Side-chain swaps in a minibinder against Derepression protein

The target was Derepression protein: MANRKQQRAYAARRHIQTEINRRLYRASRVAQIMHINMLHERSHALSNIYSASVFSYLADDLHELQQLIQQQNKLH

The starting binder was: MSKEEIFEATMKLLKSYKPAVIVAAAYAYVKYGRRPGNDEKLLEVLRDIARETKDPYTREAAELAVEIVEDAQ

Folding the sequences together gives this model.
Amino acid sequence: MANRKQQRAYAARRHIQTEINRRLYRASRVAQIMHINMLHERSHALSNIYSASVFSYLADDLHELQQLIQQQNKLH
Amino acid sequence: MSKEEIFEATMKLLKSYKPAVIVAAAYAYVKYGRRPGNDEKLLEVLRDIARETKDPYTREAAELAVEIVEDAQ
Repeated sequence: MANRKQQRAYAARRHIQTEINRRLYRASRVAQIMHINMLHERSHALSNIYSASVFSYLADDLHELQQLIQQQNKLH
Repeated sequence: MSKEEIFEATMKLLKSYKPAVIVAAAYAYVKYGRRPGNDEKLLEVLRDIARETKDPYTREAAELAVEIVEDAQ
């Protein structure tokens, strides 16, 4: 019982840390990609709907990251 | 727009090979147009772009787009 519970807790911590790292990295890279696009005069203009989808997804990523950090804090 | 129309627009936009367009198209597909049957077609094109492009920024965008679609599965 306790050993199985410890194994599940360890796996949960590793998964949470991996997901935090992935989402943080992706959010930063996507933000930089969009930043470069807005500065680059030769880039295609993105329609508002596509730009909105990027920012909406980034907001979702950051919200999920916040939840993962809360879960990680509970495991300490 | 219907999910099929969003998918067709996404596939067309990937041909730009522009990093912001690739990422935005993947997000719009996942957010508004995702169908599991179309995921594989999109992933195949994105992986091809990542393998064959000479532009490291386009490669990065295609790799991020693959991750975006895979996370939705």

All structures and binding outcomes here came from a model, and none was measured.

The first design made two swaps in the starting binder's second helix, P19F and K31W, and was a poorer predicted binder. P19 had only grazed target I33, while K31 had hydrogen-bonded to target S56 and formed a salt bridge with D60. Tryptophan cannot supply that charge, but with two swaps and no reliably modelled complex, neither could be blamed alone. The start remained the template, meaning the best design so far and the base for the next swaps.

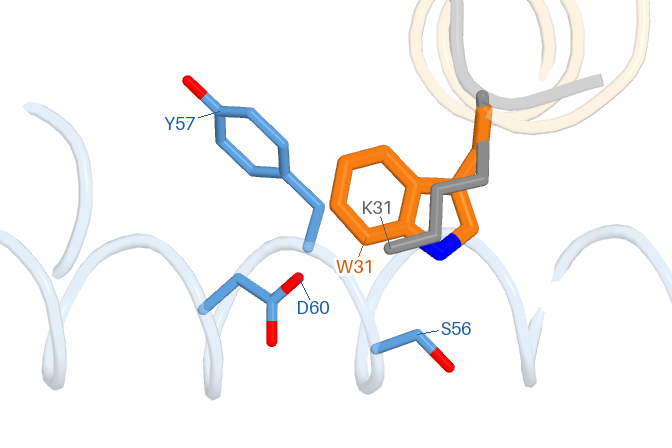
K31W is shown near target S56, Y57 and D60, with the old side chain gray, the new one orange and target residues blue. Only one of the repeated predictions is pictured each time, with dashes for its possible hydrogen bonds; the discussion ignores those that don't recur across predictions.

A20I and V23L, both in helix 2, together gave a better predicted binder. A20 had touched only target N37, whereas I20 also reached M34, Y50 and S51. L23 kept valine's contact with target V30 and added I33. Nearby, binder V21 shifted from target L46 to Y50, and binder Y27 traded contacts with target V30 and S53 for packing and a hydrogen bond at S56. The larger aliphatic side chains probably covered this mostly nonpolar surface more fully. This design became the template.

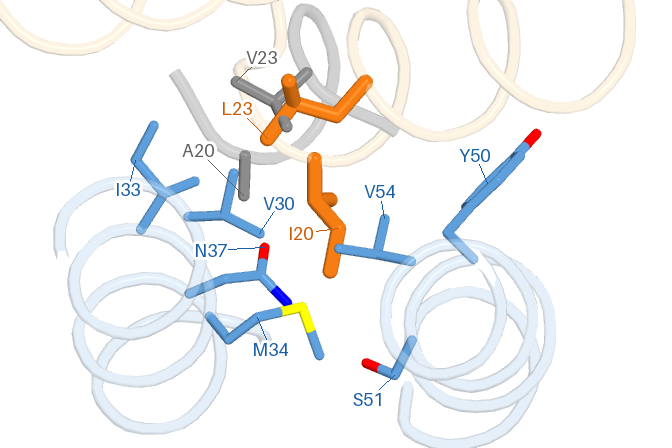
A20I and V23L are shown with target V30, I33, M34, N37, Y50, S51 and V54.

With I68F in helix 4, the design was less likely to bind, by the model. Both side chains lay against target Y57, but binder L23 lost target V30 and binder L64 lost target R29, while binder E60 gained target I33. The rigid ring may have nudged the neighboring packing out of place, and I68 stayed.

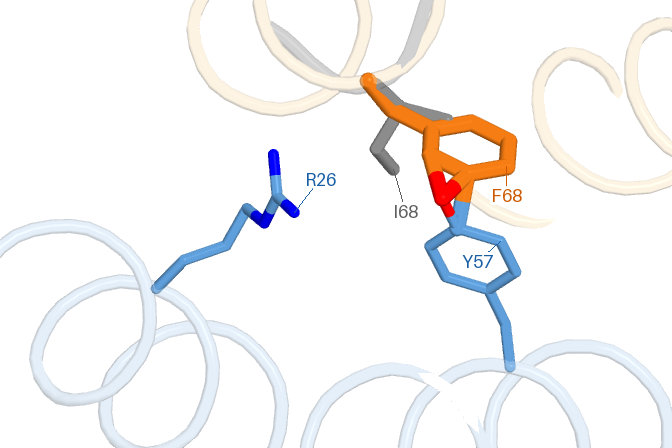
I68F is shown beside target R26 and Y57.

Pairing P19I with V21Y made a far poorer predicted binder. In the template, P19 sat at the edge of target I33 and V21 rested against target Y50. The model could not place the new design with confidence, so there were no new contacts to interpret, and both swaps were dropped.

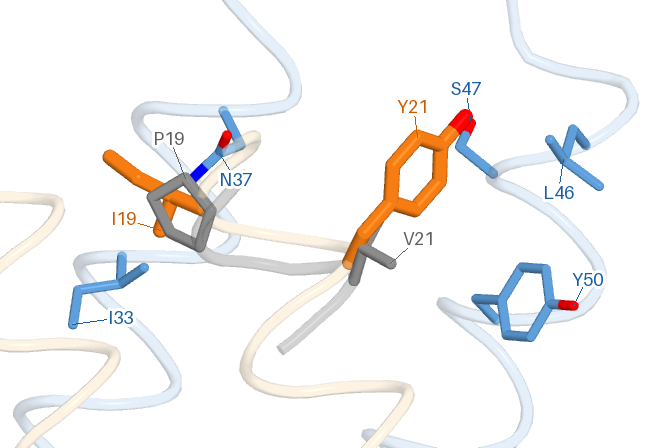
V21Y and P19I appear with target I33, N37, L46, S47 and Y50.

E60A, in helix 4, left the design less likely to bind, by the model. The glutamate had lain along target R29 and formed a salt bridge with it, while alanine only brushed R29 and I33. Losing that charge pair and its packing was the likely cost, and the template kept E60.

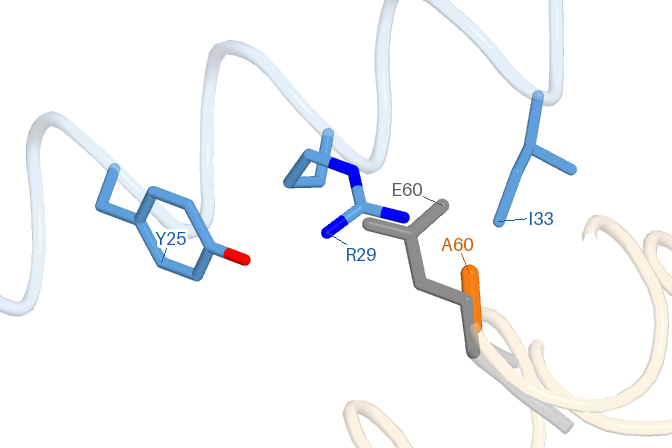
E60A is shown near target Y25, R29 and I33.

The design carrying L23Y and L64A was a much poorer predicted binder and was set aside. L23 had contacted target V30 and I33, and L64, in helix 4, had leaned on target R26 and R29. No dependable complex emerged. Tyrosine could have crowded one site and alanine left a gap at the other, but their effects could not be separated.

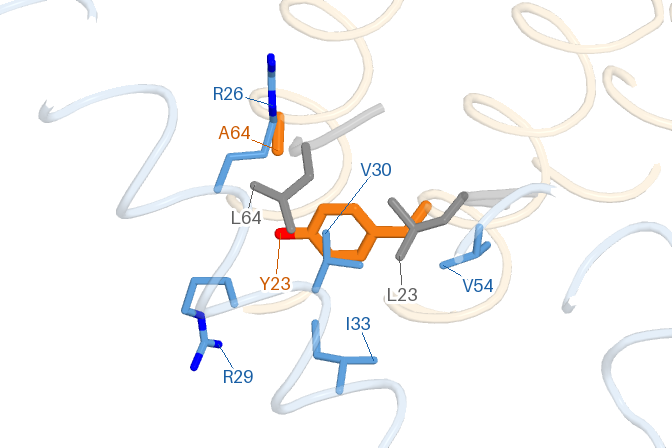
L23Y and L64A appear among target R26, R29, V30, I33 and V54.

By the model, L23W alone made the design far less likely to bind. Leucine had fitted against target V30 and I33, whereas the tryptophan design had no convincing placement. Since both residues are hydrophobic, size and shape were the probable trouble. L23 was retained.

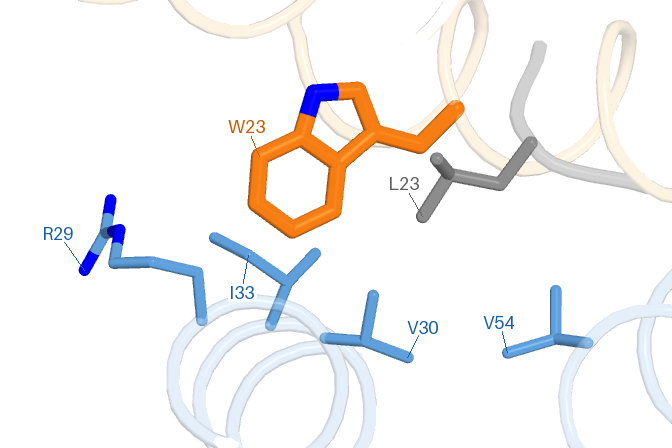
L23W is shown with target R29, V30, I33 and V54.

I68M gave about as good a predicted binder as the template. Methionine met target Y57 just as isoleucine had. Binder L23 lost its contact with target V30, and binder Y27 its hydrogen bond to target S56, without an evident net cost. The template did not change.

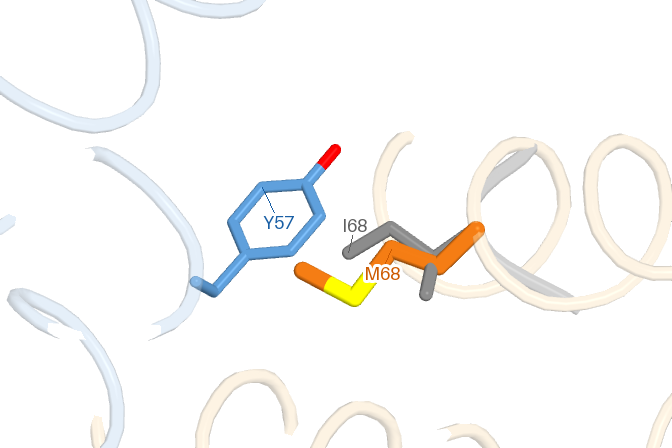
I68M is shown next to target Y57.

Swapping the binder's own tyrosine in helix 4, Y57N, left the design about equally likely to bind, by the model. The ring had rested on target I36, which asparagine hardly reached, suggesting that this contact contributed little. The template kept its tyrosine.

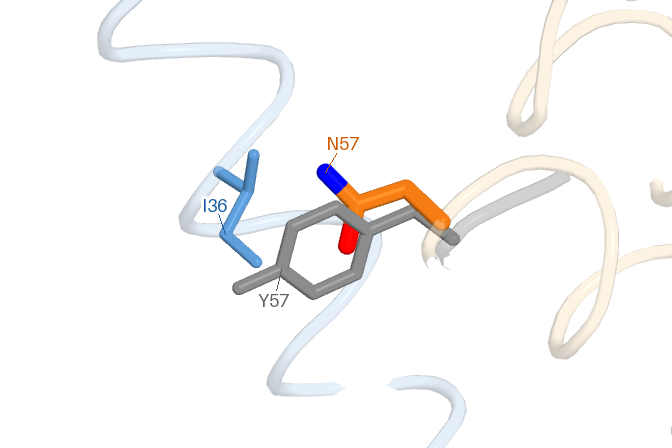
The binder's Y57N swap is shown beside target I36.

D71R, near the end of helix 4, produced a far poorer predicted binder. The aspartate had formed salt bridges with target R22, R23 and R26, and with arginine there the model found no trustworthy arrangement. A positive charge facing this arginine cluster probably replaced attraction with repulsion. D71 stayed.

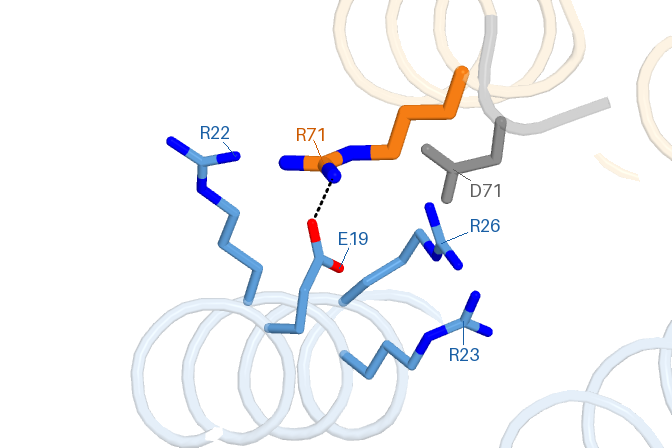
D71R appears with target E19, R22, R23 and R26.

With P19Y alone, the design was much less likely to bind, by the model, and the swap was discarded. Proline's faint contact with target I33 did not explain so large a drop, and the new complex was too uncertain to read. Proline may have mattered for shaping the backbone, or the ring may have lacked room.

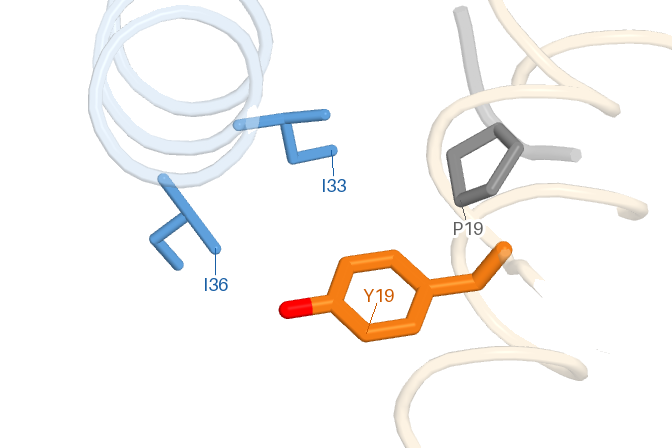
P19Y is shown near target I33 and I36.

V21W made a far poorer predicted binder. Valine had sat against target Y50, and the tryptophan design could not be docked reliably. A large aromatic may not fit beside that tyrosine, which would also agree with the earlier design containing V21Y. The template kept V21.

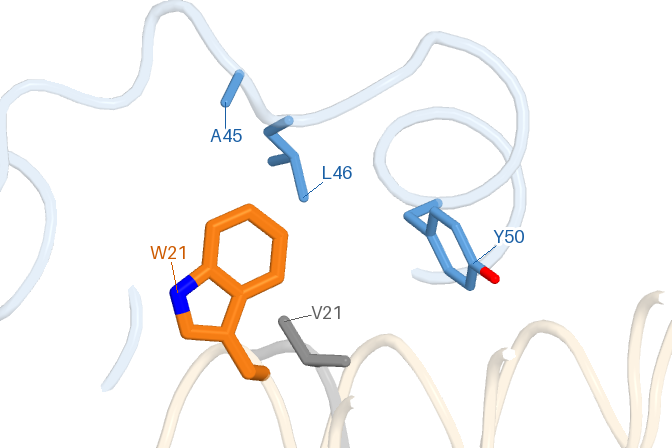
V21W is shown with target A45, L46 and Y50.

After K31R, the design was about as likely to bind as before, by the model. Lysine's salt bridge with target D60 gave way to a hydrogen bond from arginine to target S56. One polar interaction apparently made up for the other, and K31 remained in the template.

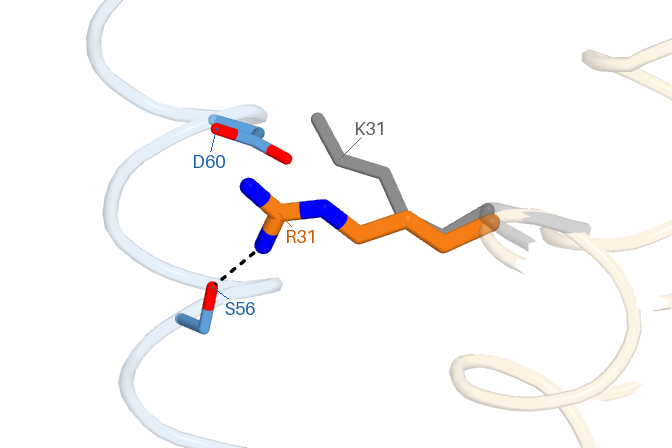
K31R appears beside target S56 and D60.

Combining V21A with L64M yielded a poorer predicted binder. A21 lost target Y50 and found no lasting partner, while M64 left target R26, kept R29 and added V30 and I33. Binder Y27 gained target V54 but lost its hydrogen bonds to S56 and D60, and binder K31 picked up one to S56. Either swap could have caused the decline, and neither was carried forward.

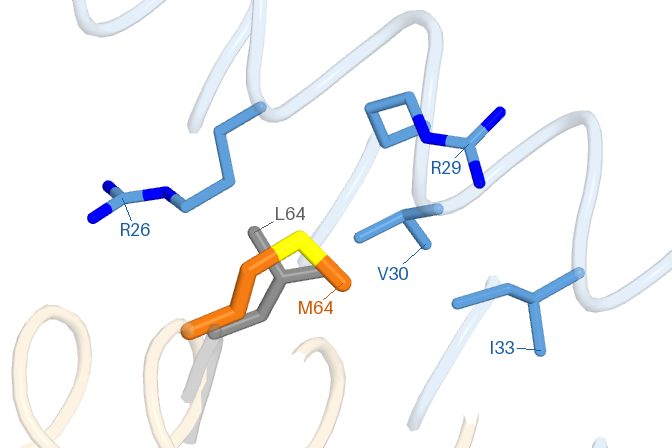
L64M is shown among target R26, R29, V30 and I33.

The model rated A24I, in helix 2, far less likely to bind. Alanine had been tucked against target Y50, and no credible complex was obtained with isoleucine. The helices probably approached too closely here for a branched side chain, so A24 stayed.

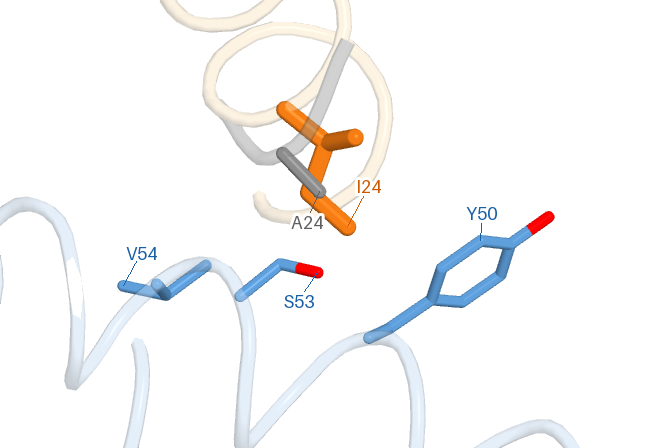
A24I is shown with target Y50, S53 and V54.

L64I gave a better predicted binder. Isoleucine kept the contact with target R26 and exchanged R29 for V30, while binder L23 moved from target V30 to V54. Leucine and isoleucine are the same size, so the gain probably came from shape, with branching nearer the backbone suiting the surface around V30. This design became the template.

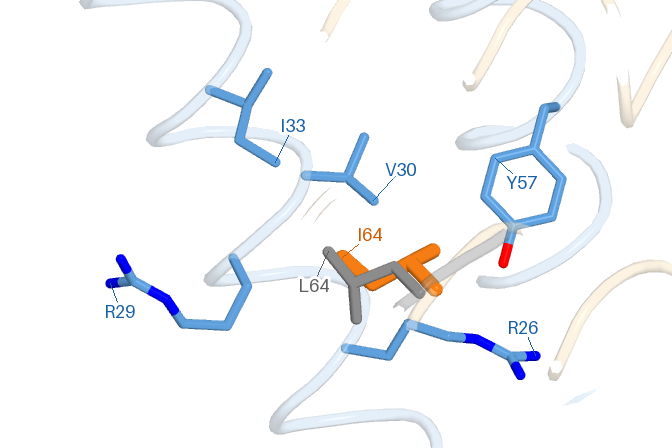
L64I appears with target R26, R29, V30, I33 and Y57.

L23V, which restored the starting residue, made the design less likely to bind, by the model. Leucine had spanned target I33 and V54, but valine reached only V54. New contacts from binder P19 to target I33 and binder I64 to target R29 apparently did not compensate. Leucine's extra reach therefore seemed useful in its own right, and L23 stayed.

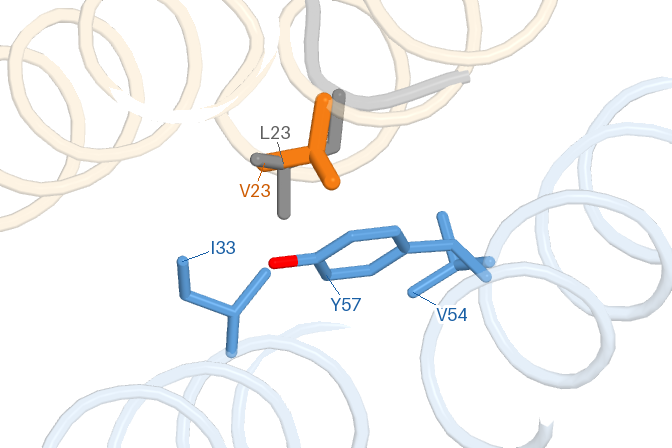
L23V is shown near target I33, V54 and Y57.

I68M, now made on the template containing I64, produced a better predicted binder and was kept. Both isoleucine and methionine lay against target Y57, so the contacts did not explain the gain. The same swap had been neutral alongside L64, suggesting that the flexible methionine's fit depended on its neighbor one helical turn away.

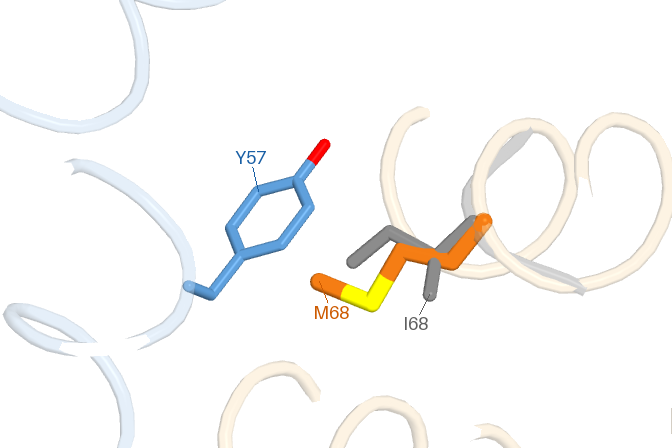
I68M is shown against target Y57.

The best design overall carried A20I, V23L, L64I and I68M. It was a far better predicted binder than the start, with a confidently modelled interface.

Its sequence was: MSKEEIFEATMKLLKSYKPIVILAAAYAYVKYGRRPGNDEKLLEVLRDIARETKDPYTREAAEIAVEMVEDAQ

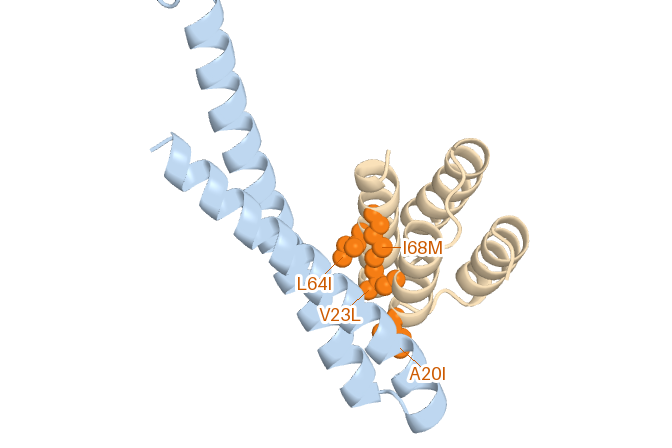
The whole final complex is shown with the target pale blue, the binder pale orange and side chains that differ from the start as orange spheres.

The predictions favored closely fitted aliphatic side chains on binder helix 2: I20 against target N37 and Y50, V21 and a small A24 against Y50, and L23 across I33 and V54. I20 was never tested alone. In helix 4 they favored I64 against target R26 and V30 and, alongside it, M68 against target Y57.

Around that core, the model favored complementary charges. Binder E60 paired with target R29, binder E67 and D71 faced the cluster of target R22, R23 and R26, and either lysine or arginine served at binder position 31, near target S56 and D60. Binder Y27 hydrogen-bonded to those same residues and lay against target Y57, although it, like E67, was never varied. The predictions argued against removing the acid at binder position 60, reversing the charge at 71, adding bulk at 24, or placing aromatic rings at 19, 21, 23 or 68.